The target is a lysozyme inhibitor LprI N-terminal domain-containing protein from Burkholderiales.

Target sequence: MRLLSLLLASLTLTASALAAQPSSDAAFYLEASDCTAGFKDRVVQHLKQPPSDKRNQAILKDTEHGFVFIGVAYKKGLRNPEADQMLKAAEGRWSQLAPAQQASRLSRCTLQADHLMADVTSLERFLVRNRAQARVDKLLAKEQRPPAP

Starting antibody Fv, each chain numbered sequentially: VH: QVQLVESGGGVVRPGRSLRLSCAASGFKFILYRMNWVRQAPGKGLEWVAYIDAQGAEKYYRDSVKGRFTISRDDSKNTLYLQMNSLRTEDTAVYYCARGYISDGSWFDDGNELDVWGLGTTVTVSS VL: DIVMTQSPLSLSVTPGEPASISCRSSQSLLDSDGDYLLDWYLQKPGHSPQLLIYLLDNRASGVPDRFSGSGSGTEYTLKISRVEAEDVGVYYCMQDLQIPYTFGQGTKLEIK

A model of the two together, with the target as the first chain:
Amino acid sequence: MRLLSLLLASLTLTASALAAQPSSDAAFYLEASDCTAGFKDRVVQHLKQPPSDKRNQAILKDTEHGFVFIGVAYKKGLRNPEADQMLKAAEGRWSQLAPAQQASRLSRCTLQADHLMADVTSLERFLVRNRAQARVDKLLAKEQRPPAP
Amino acid sequence: QVQLVESGGGVVRPGRSLRLSCAASGFKFILYRMNWVRQAPGKGLEWVAYIDAQGAEKYYRDSVKGRFTISRDDSKNTLYLQMNSLRTEDTAVYYCARGYISDGSWFDDGNELDVWGLGTTVTVSS
Amino acid sequence: DIVMTQSPLSLSVTPGEPASISCRSSQSLLDSDGDYLLDWYLQKPGHSPQLLIYLLDNRASGVPDRFSGSGSGTEYTLKISRVEAEDVGVYYCMQDLQIPYTFGQGTKLEIK
């Protein structure tokens, strides 16, 4: 009997246990990266609209939703370079979706983000909102740049 | 109103250690990434290290990696730089500087340094 | 490391005249979002540095509109439309695209 056969039987049993635990966090990281890519893309689409308070509030809300996913993923242990690689892959997957699929996914992502915002601590919610506001302020500052001569 | 004040500089021999502190006031310290920048006598500016707002991601220039440790205590609104195994080329004025509100790991927001301290002088000589 | 090279290293300007300071990077400072991650700082004699320009061409709070930034690719310029006595000091560009963040060697501006 080869040692490899014993290893395969052992991996079969441990794979069932490991699949329950690691797939839980891995599934969240995948969902968080896909939803963040979607919110980032919708911010880009909002910026193509004429400036308005309503548009800018939508940009802020989408940015807050992206940052709560990022914050929860970070709290669970996701770090660079893996975080950046996952977001880049998610942006690629996002670009392959039809517009109706993107809209359906963002509706689901919004519900998840709302749940995450309600479940995080008051301090974590404060951090998410302030980071989102700072990002939006930078985006709007770049939008007001004079055109190149 | 917004203020950064460094302390802990001094004159030491090579191989010794110093700990710099940077006291922050007038803003919500916990929201900001923080940096150390140094300037050798008569020389230009040199970025040394930064720490993210959550305190978990720390980055260093190569010449100080393994010798310097950046840290923060958000309950005291204080940034630290622990400098071990000091060398004569570490002689400089050390500034703490406020970065922008961002977690740069998922967005490329830059690291513009919009508030600077007064500096604290570190002299490493034999 | 991204190398930042400034020119000139020293500049003497008559008050009221324009000034122009160049900064060259060893690689493009364009990020994935289409922004140039280049900042400008002024260190007045005896003072700490202060932020002038961020993200290529955005003036920091309180910076007079006679200061402007521009550039593309690997070449960037700080312009002062009318130099005043308070503008004396050393000007630094900095890239914050990638670690380690790096400064140019500085340009000393004097009034003459």
């Amino acid at each position: 009997m080869r040692l490899l056969s014993l290893l395969l039987a052992s991996l079969t049993l441990t794979a069932s246990a490991l699949a329950a635990q690691p797939s839980s966090d891995a599934a969240f990281y995948l969902e968080a990266s896909d939803c963040t890519a979607g919110f980032k893309d919708r911010v880009v689409q909002h910026l193509k609209q004429p400036p308005s308070d309503k548009r800018n509030q939508a940009i802020l809300k989408d940015t807050e939703h992206g940052f709560v996913f990022i914050g929860v993923a970070y709290k669970k242990g996701l770090r660079n370079p893996e975080a950046d690689q996952m977001l880049k892959a998610a942006e690629g997957r996002w670009s392959q979706l039809a517009p109706a699929q993107q809209a359906s996914r963002l509706s689901r992502c919004t519900l998840q983000a709302d749940h995450l915002m309600a479940d995080v601590t008051s301090l974590e919610r404060f951090l998410v909102r302030n980071r989102a506001q700072a990002r939006v302020d930078k985006l709007l500052a770049k939008e007001q740049r004079p055109p190149a001569p | 109103q917004v203020q950064l004040v460094e302390s802990g500089g001094g004159v030491v021999r090579p191989g010794r250690s110093l700990r710099l502190s940077c006291a922050a006031s007038g803003f919500k310290f916990i929201l900001y990434r923080m940096n150390w920048v140094r300037q050798a006598p008569g020389k230009g500016l040199e970025w040394v290290a930064y720490i993210d707002a959550q305190g978990a991601e720390k980055y260093y220039r190569d010449s100080v990696k393994g010798r310097f440790t950046i840290s923060r205590d958000d309950s005291k609104n204080t940034l630290y730089l622990q400098m071990n195994s000091l060398r004569t080329e570490d002689t400089a004025v050390y500034y703490c500087a406020r970065g922008y509100i961002s977690d740069g790991s998922w967005f490329d927001d830059g690291n513009e340094l919009d508030v600077w301290g007064l500096g604290t002088t570190v002299t490493v000589s034999s | 490391d991204i190398v930042m090279t400034q020119s000139p290293l020293s500049l003497s300007v008559t008050p009221g005249e324009p000034a122009s300071i160049s900064c060259r990077s060893s690689q493009s400072l364009l990020d994935s979002d289409g922004d140039y991650l280049l900042d400008w700082y002024l260190q007045k004699p005896g003072h700490s540095p202060q932020l002038l320009i961020y993200l290529l061409d955005n003036r920091a709070s309180g910076v007079p509109d006679r200061f402007s930034g521009s550039g593309s690719g690997t070449e960037y310029t700080l312009k002062i439309s009318r130099v005043e006595a308070e503008d004396v000091g050393v000007y630094y560009c900095m890239q914050d695209l990638q670690i380690p963040y790096t400064f140019g060697q500085g340009t000393k501006l004097e009034i003459k």

Every structure and binding effect described here is a computational prediction, not a measurement.

## Candidate 1: heavy 101, light 33 and 55

The first candidate combines heavy Ile101→Thr with light Asp33→Ser/Leu55→Tyr. In the starting design, which is the initial baseline, Ile101 rests against target Arg131 and Ala134, Asp33 forms salt bridges with target Lys40 and Arg135, and Leu55 lies along target Lys138 and Lys142.

The thing to know about this combination is that it greatly weakens the predicted interaction. No reliable binding geometry emerges, and the loss cannot be assigned to any one mutation. The baseline stays.

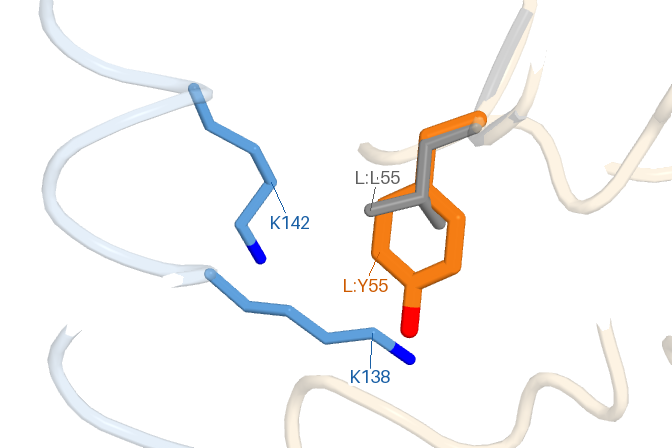
Light Leu55→Tyr is overlaid on the baseline pose near target Lys138 and Lys142, with the old side chain gray, the new one orange and target residues blue. The close-ups each come from a single predicted structure, whose polar contacts are dashed; the text follows the consensus of the predictions, so the two can differ.

## Candidate 2: heavy 31

Heavy Leu31→Gln changes a CDR-H1 residue that nestles against target Phe126, Leu127 and Asn130.

Assessed computationally, the binder falls far short of the baseline and is set aside. Its placement on the target becomes uncertain. Glutamine is similar in size to leucine but polar, so this largely nonpolar helical patch probably needs a hydrophobic partner.

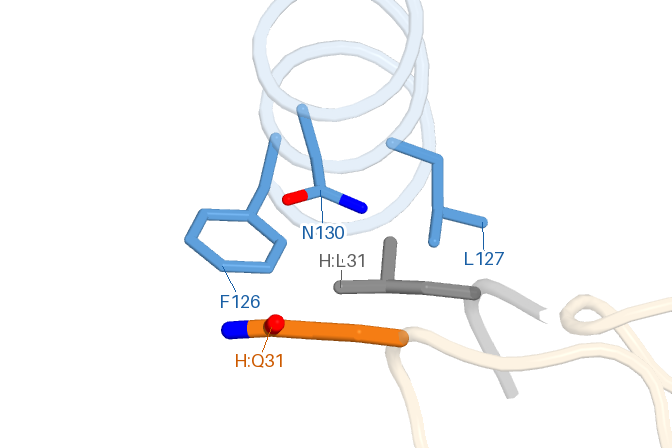
Heavy Leu31→Gln is shown with target Phe126, Leu127 and Asn130.

## Candidate 3: heavy 109 and 110

Heavy Asp109→Leu/Gly110→Arg alters CDR-H3. Asp109 makes a salt bridge with target Arg135 and a backbone hydrogen bond to target Lys138, which Gly110 only grazes.

With these mutations, the binder is predicted to bind far less tightly, and neither is kept. There is no dependable pose to inspect. Removing an acid and adding a base beside positively charged target residues may be unfavorable, as may losing glycine's flexibility.

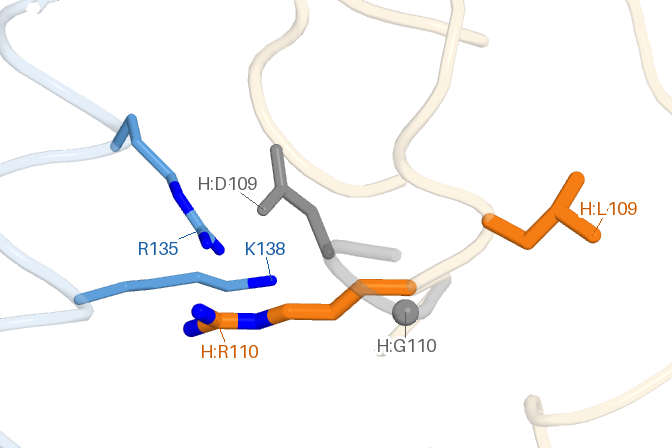
Heavy Asp109→Leu/Gly110→Arg is overlaid on the baseline pose beside target Arg135 and Lys138.

## Candidate 4: heavy 105 and 106

Heavy Ser105→Thr/Trp106→Phe changes the middle of CDR-H3. Ser105 brushes target Asn80 and Asp84, while Trp106 sits among target Ser33, Thr36, Ile70, Leu78 and Ala83.

Following these mutations, the modelled complex is less stable, so the baseline holds. The new contacts cannot be placed with confidence. Phenylalanine plausibly fills the tryptophan's site less completely, although its effect is not isolated.

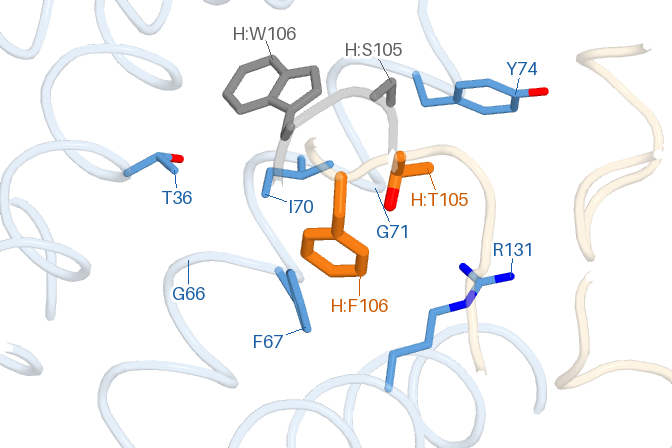
Heavy Ser105→Thr/Trp106→Phe is overlaid on the baseline pose among target residues including Thr36, Phe67, Ile70 and Tyr74.

## Candidate 5: heavy 56 and 105, light 58

Heavy Ala56→Gly/Ser105→Thr comes with light Asn58→Leu. Ala56, in CDR-H2, touches target Tyr74, and Ser105 skims target Asn80 and Asp84. Asn58, in CDR-L2, scarcely reaches target Ala141, Lys142 and Arg145.

The thing to know about this set is that it greatly strengthens the predicted interaction, and all three mutations enter the baseline. Leu58 settles against target Lys142 and Arg145, Thr105 meets target Tyr74, and Gly56 has no persistent contact. Leucine may suit the hydrocarbon stems of lysine and arginine, but the credit cannot be divided.

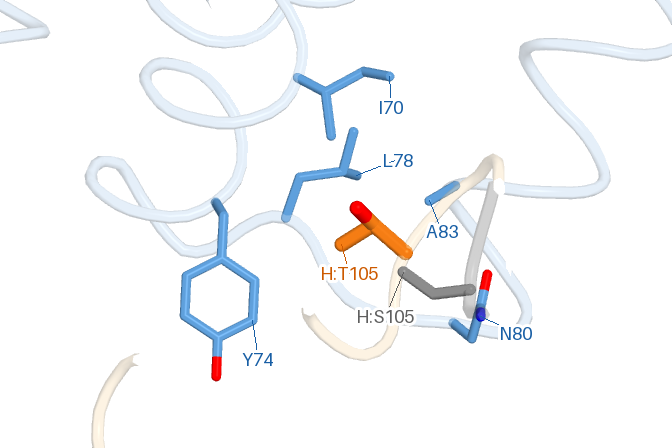
Heavy Ser105→Thr is shown with target Ile70, Tyr74, Leu78, Asn80 and Ala83.

## Candidate 6: light 33 and 57

Light Asp33→Gly/Asp57→Asn removes negative charge from CDR-L1 and CDR-L2. Asp33 pairs with target Lys40 and Arg135, and Asp57 with target Arg145.

In the computed assessment, the binder performs much like the baseline, which is retained. Gly33 makes no lasting contact, while Asn57 stays against Arg145 and hydrogen-bonds to it. A salt bridge from heavy Glu57 to target Arg79 also disappears. These ion pairs may contribute little overall, since forming them means giving up interactions with water.

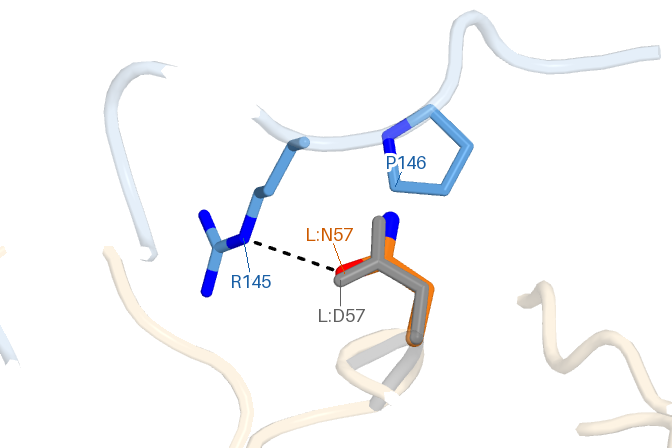
Light Asp57→Asn is shown near target Arg145 and Pro146, with the baseline binder overlaid on the new pose.

## Candidate 7: heavy 105 and 108

Heavy Thr105→Ser/Asp108→Ser restores one serine to CDR-H3 and introduces another. Thr105 leans on target Tyr74, whereas Asp108 has no regular partner on the target.

With this pair, the binder is expected to bind more tightly, and it becomes the baseline. Ser105 makes only glancing contacts and Ser108 no steady ones, but CDR-H2 engages differently. Heavy Asp52 and the backbone of heavy Gly56 gain hydrogen bonds to Tyr74, and heavy Glu57 trades its salt bridge with target Arg79 for packing. Removing threonine's methyl group may free Tyr74 for CDR-H2, though the lost charge could also matter.

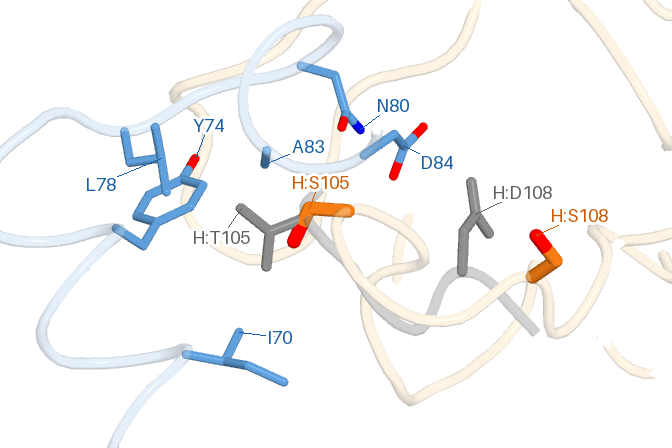
Heavy Thr105→Ser/Asp108→Ser is shown with target residues including Ile70, Tyr74, Asn80 and Asp84.

## Candidate 8: heavy 57 and 100, light 59

Heavy Glu57→Ala/Tyr100→Pro is joined by light Arg59→Ser. Glu57 lies against target Arg79 and hydrogen-bonds to the backbone of target Asn80. Tyr100, in CDR-H3, touches target Lys138, and Arg59 has no consistent target contact.

Following these changes, the predicted complex is less stable, and the candidate is dropped. Ala57 and Ser59 make no steady contact, and Pro100 hardly reaches Lys138. Heavy Gln54 leaves target Tyr74 and Arg131, and heavy Asp109 loses its salt bridge to target Arg135, although heavy Asp103 gains one to Arg131. A loosened CDR-H2 is one possible cause.

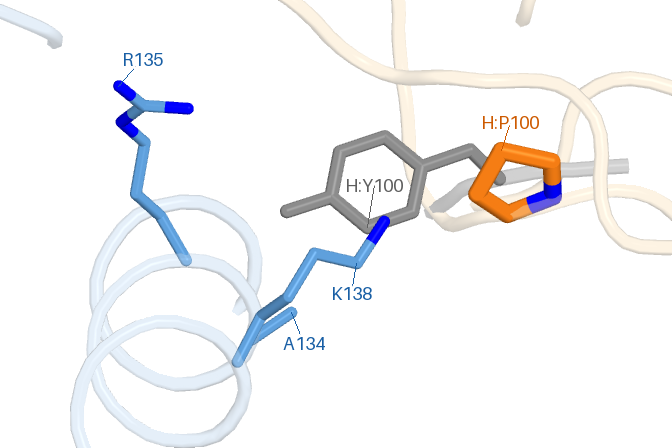
Heavy Tyr100→Pro is shown with target Ala134, Arg135 and Lys138.

## Candidate 9: heavy 100

Heavy Tyr100→Pro now comes alone, replacing the ring that rests on target Lys138.

The thing to know about this mutation is that it strengthens the predicted interaction, and it is carried forward. Pro100 only grazes Lys138, so direct contacts do not explain the gain. Proline may instead restrain CDR-H3 in a suitable shape. The preceding loss therefore probably involves heavy Glu57→Ala, light Arg59→Ser or both.

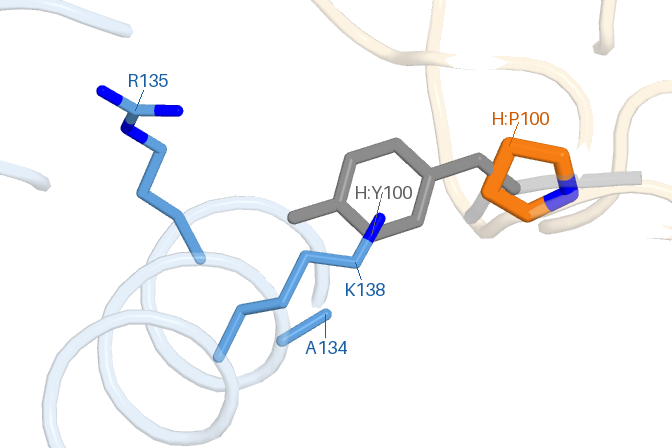
Heavy Tyr100→Pro appears beside target Ala134, Arg135 and Lys138.

## Candidate 10: heavy 56 and 57

Heavy Gly56→Ile/Glu57→Tyr enlarges adjacent CDR-H2 residues. The Gly56 backbone hydrogen-bonds to target Tyr74 and Arg79, while Glu57 touches Arg79 and bonds to the backbone of target Asn80.

Assessed by prediction, the binder underperforms the baseline by a wide margin and is discarded. Both new side chains contact Tyr74 and Arg79, and Tyr57 keeps the bond to Asn80. However, the backbone bonds at position 56 vanish, heavy Asp52 stops packing against Tyr74, and heavy Gln54 leaves target Arg131. The added bulk seems to disturb a close polar fit.

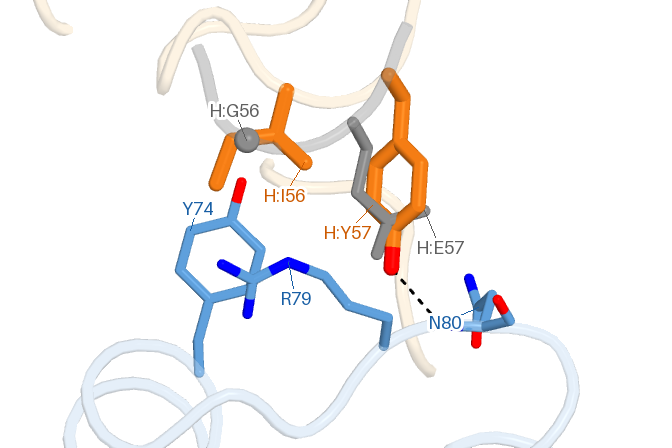
Heavy Gly56→Ile/Glu57→Tyr is shown with target Tyr74, Arg79 and Asn80.

## Candidate 11: heavy 101 and 106

Heavy Ile101→Val/Trp106→Phe trims two hydrophobic side chains. Ile101 meets target Arg131 and Ala134. Trp106 is surrounded by target Ala32, Ser33, Thr36, Ile70, Leu78, Ala83 and Leu87, and hydrogen-bonds to the Ala83 backbone.

With the smaller residues, the binder is predicted to bind less tightly, and the baseline stands. Val101 keeps the same partners, but Phe106 reaches only Thr36, Ile70 and Leu87 and loses the hydrogen bond. Heavy Asp52 also releases target Tyr74. As in candidate 4, the missing indole ring is the likely, though unproven, cause.

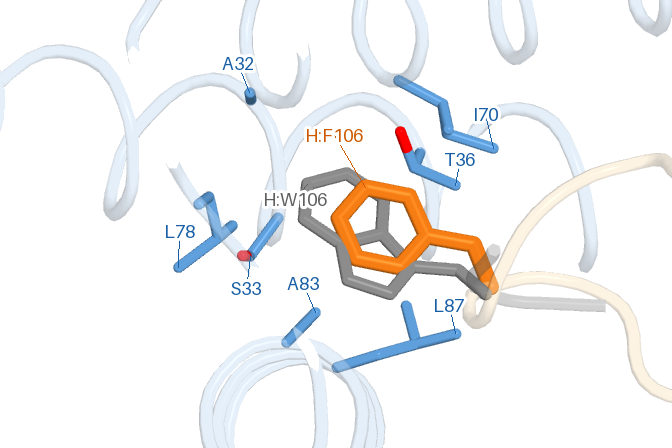
Heavy Trp106→Phe is shown among target residues including Thr36, Ile70, Leu78, Ala83 and Leu87.

## Candidate 12: an aromatic ring at heavy 54

Heavy Gln54→Phe replaces a polar CDR-H2 side chain lying against target Tyr74 and Arg131.

Following this mutation, the computed complex is less stable, so glutamine stays. Phe54 contacts target Leu123 and Leu127 instead. Heavy Glu57 now touches Tyr74, but heavy Asp52 loses its hydrogen bond and packing there. The new hydrophobic contact apparently fails to repay the disruption around Tyr74.

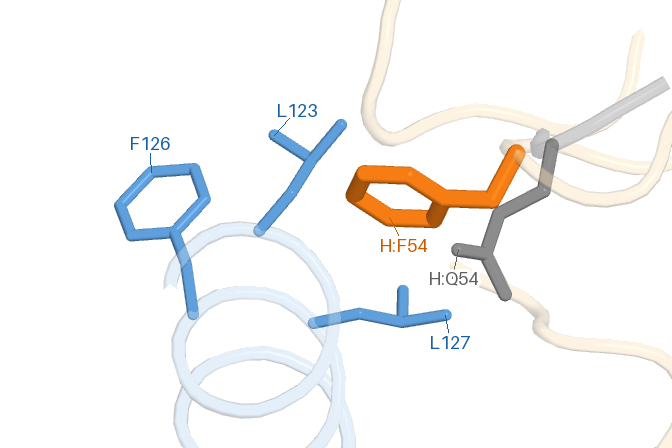
Heavy Gln54→Phe is shown near target Leu123, Phe126 and Leu127, with the baseline binder overlaid on the new pose.

## Candidate 13: a branched side chain at heavy 54

Heavy Gln54→Val puts a shorter, nonpolar residue where glutamine meets target Tyr74 and Arg131.

The thing to know about valine here is that it weakens the modelled interaction, and it is not adopted. Val54 keeps the same partners, and heavy Ser105 and Phe107 gain hydrogen bonds to the target. Yet heavy Asp52 and Gly56 lose theirs to Tyr74. Both replacements of Gln54 thus suggest that it supports the neighboring polar network.

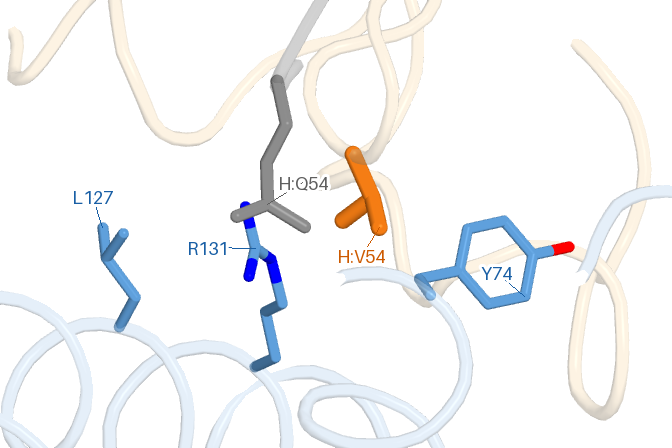
Heavy Gln54→Val is shown with target Tyr74, Leu127 and Arg131.

## Candidate 14: heavy 101 and light 55

Heavy Ile101→Tyr and light Leu55→Trp introduce large aromatic rings. Ile101 rests on target Arg131 and Ala134. Leu55 lies along target Lys138 and Lys142, with a backbone hydrogen bond to target Arg145.

On computed assessment, the binder ranks far below the baseline and is not kept. Both rings preserve the earlier packing, and Tyr101 adds target Asn130. The bond to Arg145 is lost, however, and heavy Asp52 and Gln54 part from target Tyr74. Either ring, or both, may change how the antibody seats against the helix.

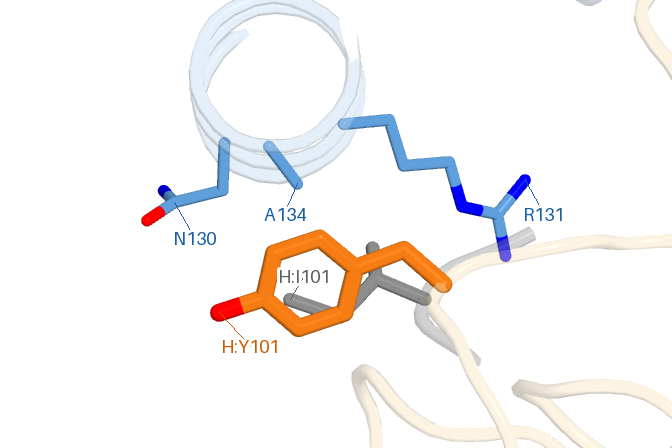
Heavy Ile101→Tyr is shown with target Asn130, Arg131 and Ala134.

## Candidate 15: heavy 104, light 33 and 58

Heavy Gly104→Tyr accompanies light Asp33→Tyr/Leu58→Ile. Gly104 just brushes target Asn80, Asp33 pairs with target Lys40 and Arg135, and Leu58 covers target Ala141, Lys142 and Arg145.

With these mutations, the binder is expected to bind less tightly, leaving the baseline unchanged. Tyr104 reaches target Ile70, Gly71 and Tyr74, Tyr33 exchanges salt bridges for broader packing, and Ile58 loses Lys142. Elsewhere, heavy Lys28 leaves target Phe126 and heavy Asp52 leaves Tyr74. The new contacts may displace more useful ones, but no single mutation can be blamed.

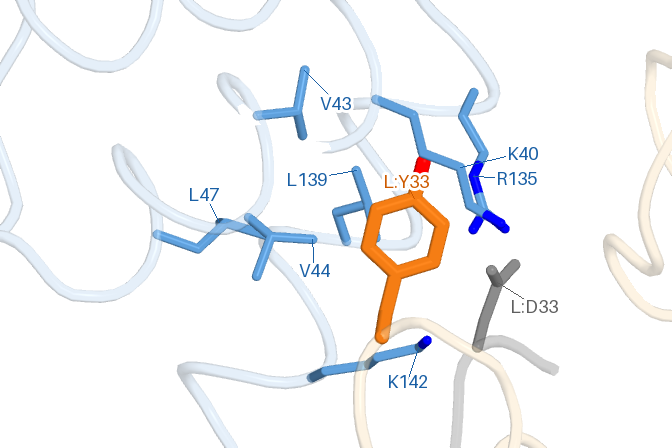
Light Asp33→Tyr is shown with target residues including Lys40, Val44, Arg135 and Leu139.

## Candidate 16: heavy 105

Heavy Ser105→Asn lengthens a small polar residue that now touches target Ile70.

Following this mutation, the predicted complex is about equally stable, and serine remains. Asn105 lies against target Asn80 instead, apparently exchanging one modest contact for another.

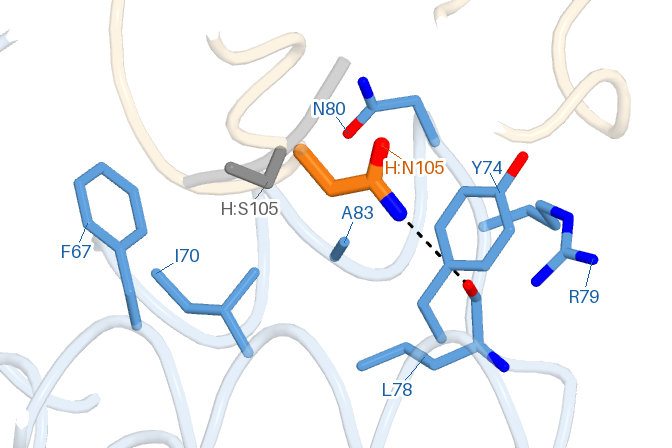
Heavy Ser105→Asn is shown with target residues including Ile70, Tyr74 and Asn80.

## What the predictions favor

The best design in the series is candidate 9, which is predicted to bind far better than the start. It carries heavy Ala56→Gly/Tyr100→Pro/Asp108→Ser and light Asn58→Leu, of which only the proline is assessed alone.

Final sequence: VH: QVQLVESGGGVVRPGRSLRLSCAASGFKFILYRMNWVRQAPGKGLEWVAYIDAQGGEKYYRDSVKGRFTISRDDSKNTLYLQMNSLRTEDTAVYYCARGPISDGSWFSDGNELDVWGLGTTVTVSS VL: DIVMTQSPLSLSVTPGEPASISCRSSQSLLDSDGDYLLDWYLQKPGHSPQLLIYLLDLRASGVPDRFSGSGSGTEYTLKISRVEAEDVGVYYCMQDLQIPYTFGQGTKLEIK

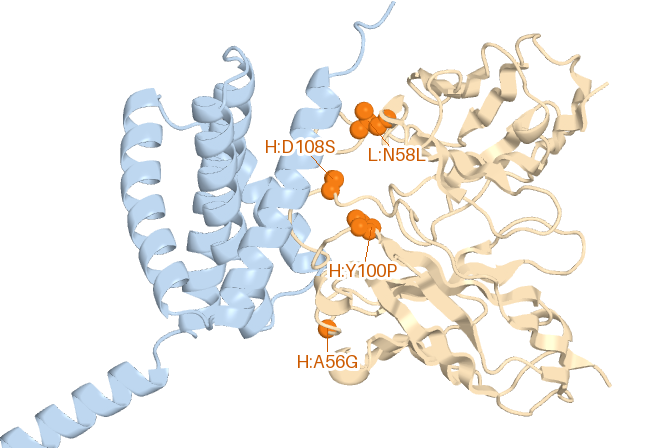
The final complex shows the target in pale blue and the binder in pale orange, with side chains that differ from the start as orange spheres.

The predictions favor hydrophobic residues sized to their sites on the target's helices. Heavy Trp106 supplies broad packing and a hydrogen bond, with heavy Phe107 beside it against target Phe67 and Ile70. Heavy Leu31 suits the patch around target Leu127, while heavy Ile101 and light Leu55 and Leu58 offer medium-sized aliphatic surfaces to the target's arginines and lysines.

Around target Tyr74, Arg79 and Asn80, they favor a compact, polar CDR-H2 with heavy Asp52, Gln54, Gly56 and Glu57. In CDR-H3, proline is preferred to tyrosine at position 100, and serine or asparagine serves at 105. Acidic residues such as heavy Asp103, Asp109 and Glu112 and light Asp35 complement the target's basic surface, although the salt bridges of light Asp33 and Asp57 appear dispensable.

The predictions argue against glutamine at heavy 31 and nonpolar replacements at heavy 54. With less certainty, because the mutations come in groups, they also discourage shrinking heavy Trp106, making heavy 109 and 110 more positive, and adding bulk at heavy 56, 57, 101 or 104 or light 55. Extra packing is generally a poor trade in these models when it costs the contacts around target Tyr74.